Mutating a nanobody against a nuclear transport factor 2 family protein

The target was a nuclear transport factor 2 family protein from Eubacteriales.

Target sequence: MPEPEVIRVLKRHGNAMGSMDPDFIAADYAEDAVVLCNLVDKPAVGRAEIRDMIAEILKMNVINFSEDPDAPEEDKEVAQDIAAGEYALHIFENRGAGMKGIETYCVRNDKIVFESAVITIL

Starting nanobody, numbered sequentially rather than by an antibody scheme: QVQLQESGGGLVQAGGSLRLSCAASAAVEDFSLVGWYRQAPGKERAAAAAATDDGRTSAADSVKGRFTISRDNAKNTVYLQMNSLKPEDTAVYYCAANLRYYSFLAYWGQGTQVTVSS

Predicted structure:
Amino acid sequence: MPEPEVIRVLKRHGNAMGSMDPDFIAADYAEDAVVLCNLVDKPAVGRAEIRDMIAEILKMNVINFSEDPDAPEEDKEVAQDIAAGEYALHIFENRGAGMKGIETYCVRNDKIVFESAVITIL
Amino acid sequence: QVQLQESGGGLVQAGGSLRLSCAASAAVEDFSLVGWYRQAPGKERAAAAAATDDGRTSAADSVKGRFTISRDNAKNTVYLQMNSLKPEDTAVYYCAANLRYYSFLAYWGQGTQVTVSS
């Protein structure tokens, strides 16, 4: 079976997150997308606000955005995806980066139109 | 595991060009993400340009239109072409890459200095 679109877009988005470039990361979102995330005070509505939210998160000093390749396997990212149509649940833990989370996405027309995220800083 | 080594930095006059090279010990076509990151004195490390394995590339707004990232699979090398250089481009430039999805950059070079004089 071909891979669901929602899963393809999530993989692309996870890859873009590693760039640490908020414009590159924000390009995965629809122009009118909405992101709800516990790490920031208010929802991000529209790609411009989402870009700014991403930039704020990338500046957080408690999150390690550079991974140690020699880290024990248990410190490397583990993720699980559950997809239903346009929707996916993404559960991850990345001890090297100092965070874990549960995210729900909706993807339409090759873009994220909605994301809900609960991120725990480890 | 993966070793990255930058070269091509140096002193250049404003308006000039440089091409940075990043030699890799693994096949560059296998990088899920590769990028060039720079750190100017007193500033945080910031992205300059990046490329994903699906062919998308990006450049930071401050260098858009001036810097281009590329890969040469035959030479196992990643390049940063820097044109129309400005004094504010002065920084140590790092090549960084990853082989895994859902991960941050795991392999970093030691950096190469670029200095742009006015």

Nothing here was measured at the bench; all structures and outcomes were computed predictions.

Round 1 mutated F to K at position 104, in the binder's CDR3 loop, where the ring had rested against target F65, A97 and M99. The variant was expected to be a far weaker binder than the starting design, which remained the parent sequence. No reliable pose emerged, but a charged amine probably suited this hydrophobic patch poorly.

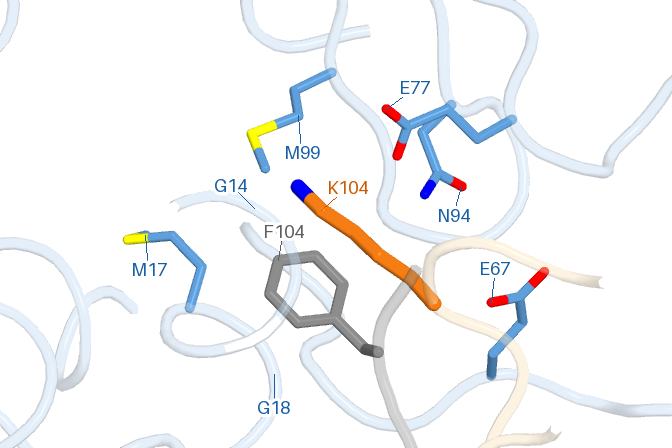
F to K at position 104, overlaid on the parent's pose, with the old side chain gray, the new one orange and target residues including M17, N94 and M99 blue. Each close-up shows one of several predicted models, with close polar atoms joined by dashes; a bond that most other predictions lack is treated as absent in the text.

Round 2 replaced the same ring beside target F65, A97 and M99, with F to P at position 104. A weaker binder was expected. Again the complex could not be placed with confidence. Proline is nonpolar, but it may have covered too little surface or constrained the loop.

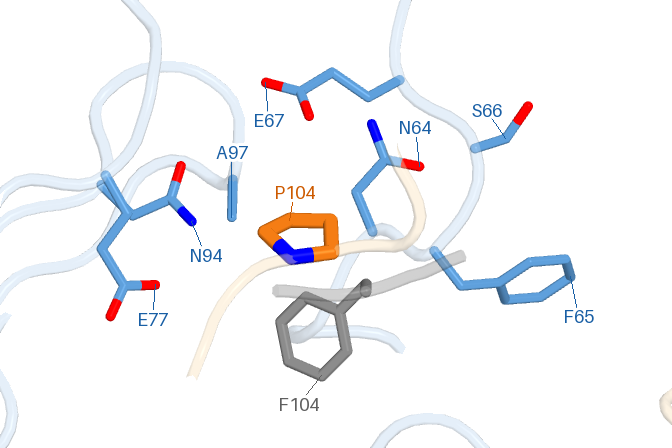
F to P at position 104, with target F65, N94 and A97.

In round 3, Y to F at position 107 removed the hydroxyl from a CDR3 residue lying against target P69. Predicted binding was essentially unchanged, and the parent sequence stayed. The new ring had no lasting target contact, suggesting that touching P69 mattered little.

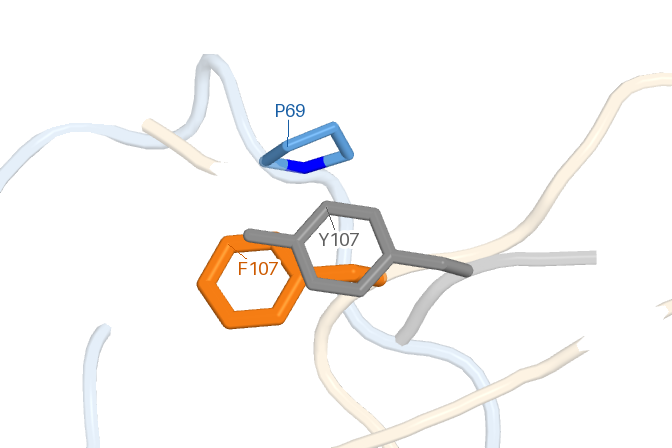
Y to F at position 107, with target P69.

Round 4 changed S to R at position 103, a CDR3 serine that had hydrogen-bonded to target E67. This design was expected to be a stronger binder and became the parent sequence. The arginine lay against target M17, formed a salt bridge with target E103 and hydrogen-bonded to target Y105. Its length likely let it pack along a nonpolar surface while carrying a positive charge to an acid beyond serine's reach.

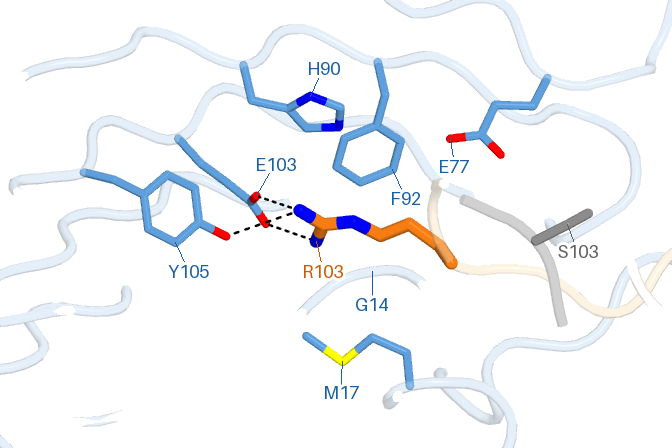
S to R at position 103, with target M17, E103 and Y105.

Round 5 combined three CDR3 mutations: R to K at position 100, Y to H at position 102 and R to H at position 103. Binder R100 had no steady partner, Y102 grazed target G14, N15 and E77, and R103 engaged target M17, E103 and Y105. The variant was expected to bind about as well as the parent sequence and was not kept. Binder K100 brushed target N15, H102 leaned on target E77, and H103 hydrogen-bonded to E77 and packed against target H90. These contacts may have offset the lost salt bridge, though the individual effects could not be separated.

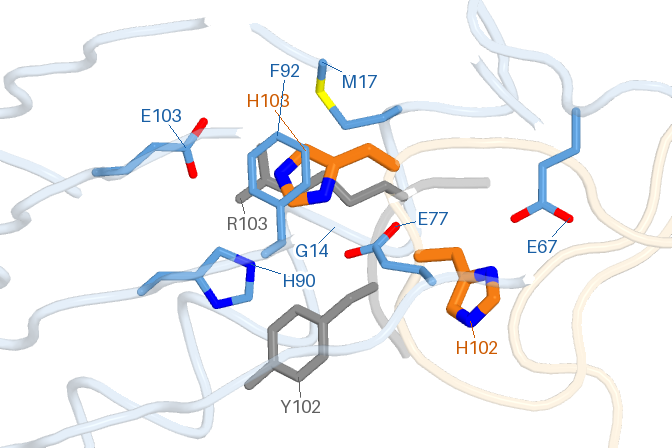
R to H at position 103 and Y to H at position 102, with target E77, H90 and E103.

Round 6 moved to CDR2 with D to Y at position 53, where the aspartate had hydrogen-bonded to target N15. The result was expected to be a weaker binder. Tyrosine only skimmed N15, so the bulky ring apparently gave up a short polar link without adding useful packing.

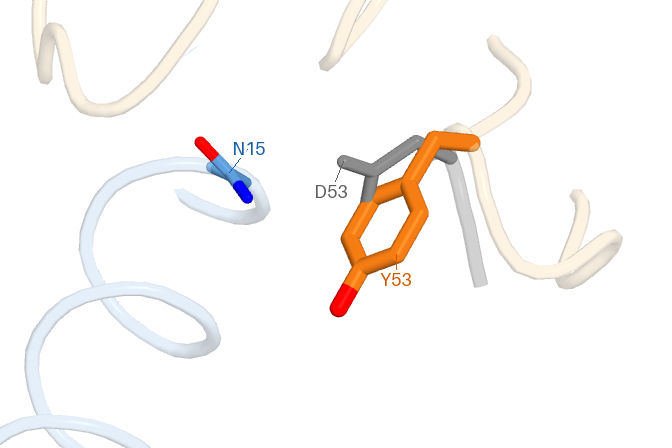
D to Y at position 53, with target N15.

Round 7 made N to S at position 98, a CDR3 residue then without a stable target contact. The prediction was for a weaker binder. Serine found no partner either. Elsewhere, binder R103 lost its hydrogen bond to target Y105, while binder F104 and W108 gained contacts with target N64 and S66, respectively. These mixed shifts did not clearly explain the result.

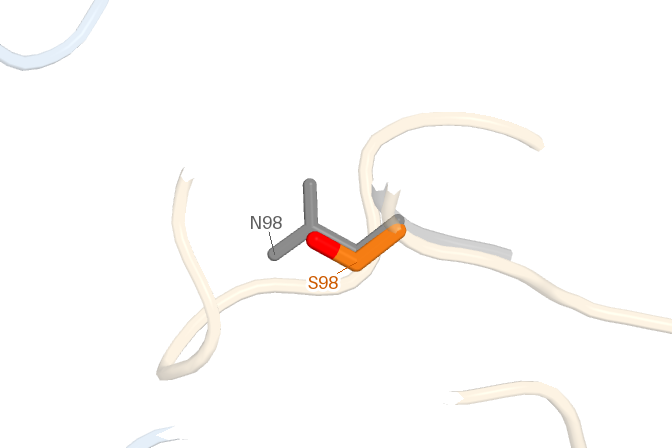
N to S at position 98, with no target residue near enough to draw.

In round 8, Y to R at position 101 replaced a CDR3 ring that lay across target K11 and N15. This variant was expected to be a weaker binder. Arginine kept the K11 contact but lost N15, suggesting that a flexible, charged chain covered this surface less well than a flat ring.

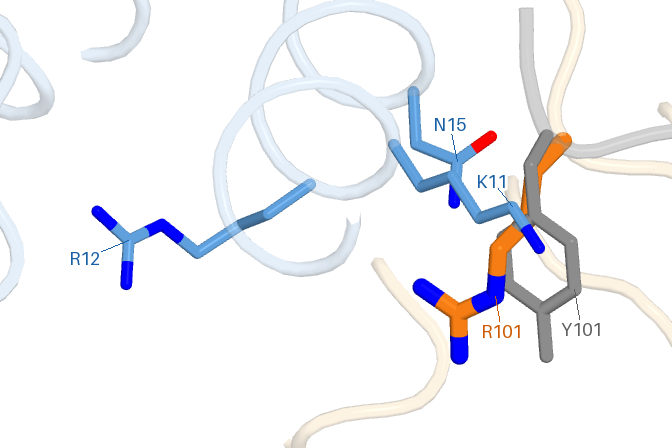
Y to R at position 101, with target K11, R12 and N15.

Round 9 put the opposite charge in place of that ring on target K11 and N15, with Y to D at position 101. It too was expected to be a weaker binder. Aspartate held no steady contact, even with the positive K11. Since both charges fared poorly, tyrosine's shape probably mattered more here than electrostatics.

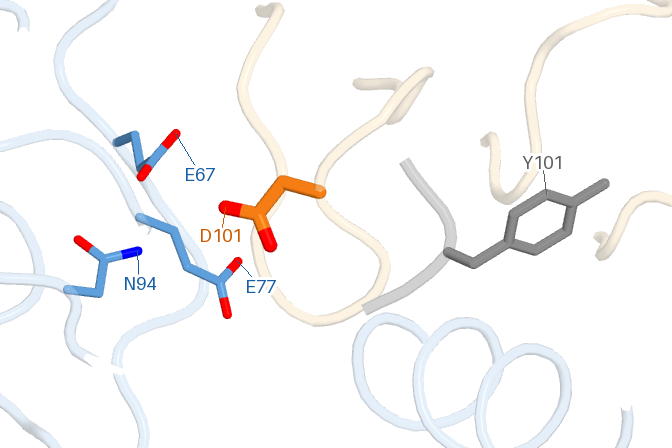
Y to D at position 101, with the old binder overlaid on the new pose and target E67, E77 and N94.

Round 10 mutated S to G at position 58, in CDR2, where serine had nestled against target D21 and F24. A far weaker binder was expected. Glycine hardly reached either residue, and nearby binder R56 lost its packing against target R12 while gaining a hydrogen bond to the F24 backbone. Removing even this small side chain may have left a gap and loosened the backbone.

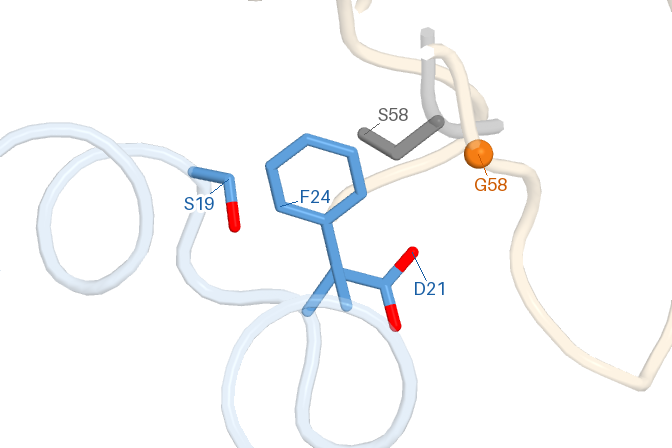
S to G at position 58, with target S19, D21 and F24.

Round 11 brought together E to S at position 29 in CDR1 and, in CDR3, L to R at position 99 and Y to S at position 102. Neither E29 nor L99 had touched the target consistently, and Y102 only grazed target G14, N15 and E77. Expected to be a stronger binder, the combination became the parent sequence. Binder R99 formed a salt bridge with target E67, despite sitting near the target's positive K76, and binder S102 hydrogen-bonded to target E77. S29 had no steady contact. Better pairing with the two acids plausibly helped, but no single mutation could be credited. The bond from binder R103 to target Y105 disappeared, so it seemed dispensable.

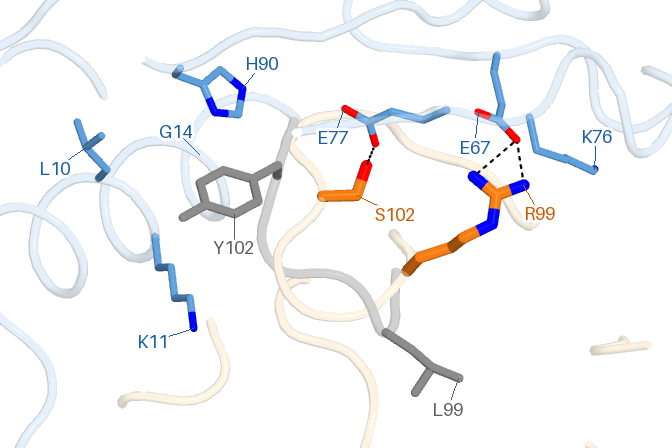
Y to S at position 102 and L to R at position 99, with target E67, K76 and E77.

Round 12 changed S to R at position 102, replacing the serine bonded to target E77. No appreciable change in binding was expected, and serine was retained. Arginine packed against E77 instead, while binder R103 gained contacts with target E77, H90 and Y105. One set of interactions appeared to have been traded for another of similar worth.

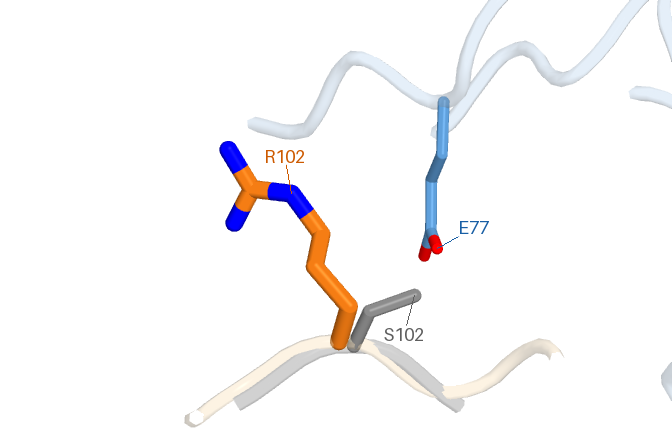
S to R at position 102, with target E77.

Round 13 made R to N at position 100, a CDR3 site with no persistent target partner. The design was expected to be a stronger binder and was carried forward as the parent sequence. Asparagine had no such partner either. Binder S32 exchanged packing against target N15 for a backbone hydrogen bond, binder T52 regained contact with N15, and binder L33 lost contact with target A16 and S19. The benefit was presumably indirect, perhaps through the seating of the loops.

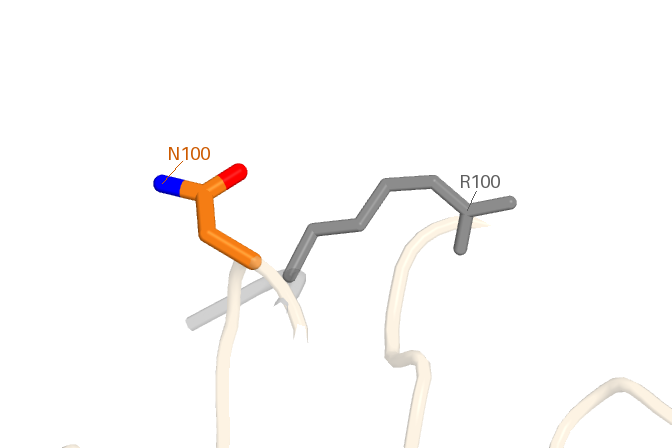
R to N at position 100, with no target residue near enough to draw.

Round 14 introduced N to Y at position 98, whose asparagine by now hydrogen-bonded to target N15. The variant was expected to be a much weaker binder. It gave no trustworthy pose from which to read contacts. With both the smaller serine and the larger tyrosine disfavored, this site seemed to depend on asparagine's size and polar amide.

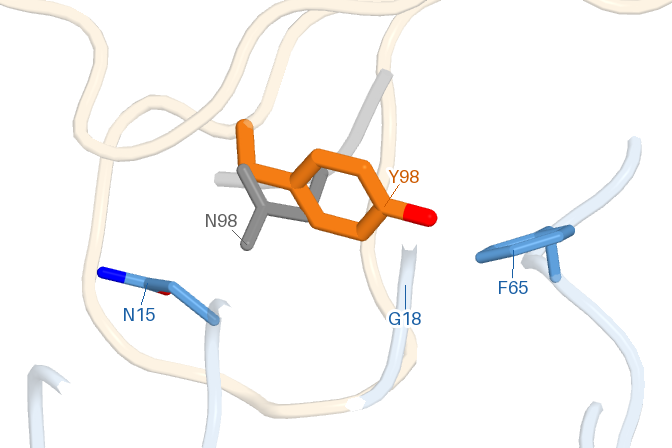
N to Y at position 98, with target N15, G18 and F65.

Round 15 combined R to Y at position 99, Y to P at position 101 and F to Y at position 104. In the parent sequence, R99 only brushed target E67 and K76, Y101 covered target K11 and N15, and F104 sat among target F65, E77, F92, N94, A97 and M99. Together the mutations were expected to give a far weaker binder. Binder Y99 had no steady contact, P101 met target K11, G14 and N15, and Y104 touched target F65, N94 and G96. Binder S32, L33 and N98 lost interactions with N15. The added hydroxyl at 104 may have drawn the ring out of its pocket, though any of the three mutations could have contributed.

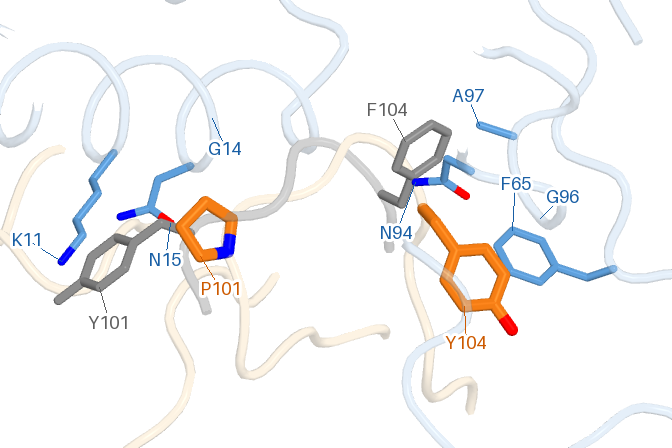
F to Y at position 104 and Y to P at position 101, with target K11, N15, F65 and N94.

In round 16, A to G at position 106 trimmed a CDR3 residue that lightly touched target E67. This was expected to yield a weaker binder. Glycine kept the faint contact, while binder L33 lost its packing against target N15. The local contacts explained little; a more flexible loop was one possible cause.

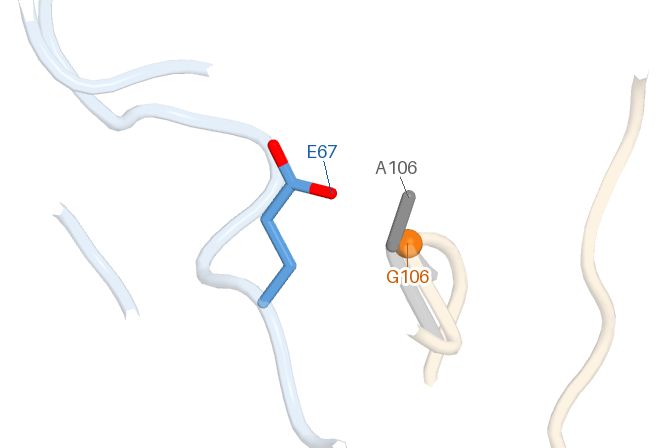
A to G at position 106, with target E67.

Round 17 mutated R to V at position 103, where arginine lay against target M17, F65 and F92 and paired with target E103. A much weaker binder was predicted. Valine reached only target G14 and M17, and binder S32, L33 and N98 lost interactions with target N15. A short nonpolar side chain apparently could replace neither the aromatic contacts nor the salt bridge.

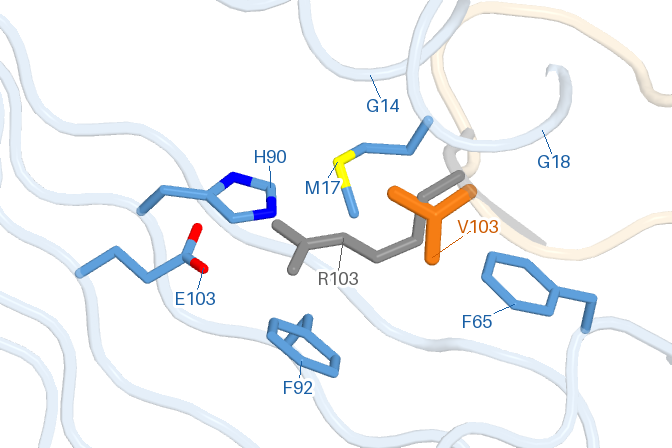
R to V at position 103, with target M17, F65, F92 and E103.

Round 18 tried R to N at position 103, starting from the same contacts with target M17, F65, F92 and E103. This variant was also expected to be a far weaker binder. Asparagine retained only M17, and binder N98 lost its hydrogen bond to target N15. Polarity without sufficient reach was probably not enough.

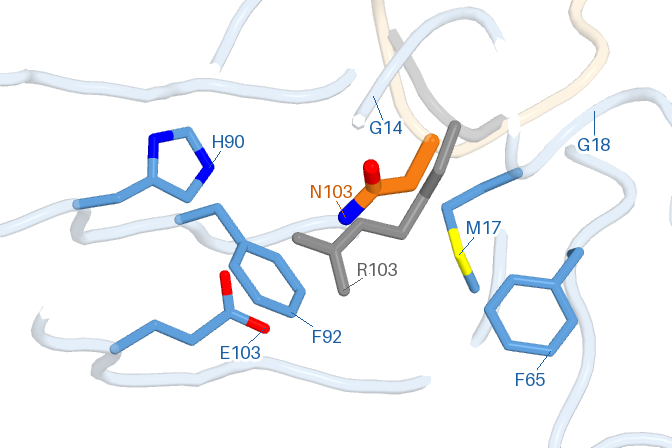
R to N at position 103, with target M17, F65, F92 and E103.

The best design overall came from round 13 and was expected to be a far stronger binder than the start. It carried E to S at position 29, L to R at position 99, R to N at position 100, Y to S at position 102 and S to R at position 103.

Final sequence: QVQLQESGGGLVQAGGSLRLSCAASAAVSDFSLVGWYRQAPGKERAAAAAATDDGRTSAADSVKGRFTISRDNAKNTVYLQMNSLKPEDTAVYYCAANRNYSRFLAYWGQGTQVTVSS

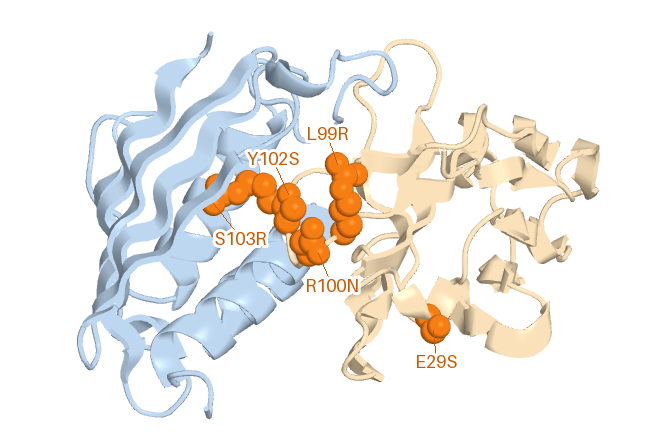
The final complex, with the target pale blue, the binder pale orange and side chains that differ from the start as orange spheres.

The predictions favored a binder anchored by two neighboring CDR3 residues. Position 104 preferred a plain aromatic ring against target F65, F92, A97 and M99. Position 103 suited a long, positive side chain that passed target M17 to reach target E103, although histidine held level in one combination by using other partners. Around target N15, the predictions favored tyrosine at binder position 101, asparagine at 98 and aspartate at 53, while serine at 58 fitted against target D21 and F24. Serine at 102, bonded to target E77, and arginine at 99 were favored only as part of a group with serine at 29, and asparagine at 100 seemed to help indirectly.

The predictions argued against lysine or proline at binder position 104, short side chains at 103, either charge at 101, tyrosine at 53, a smaller or larger residue at 98, and glycine at 58 or 106.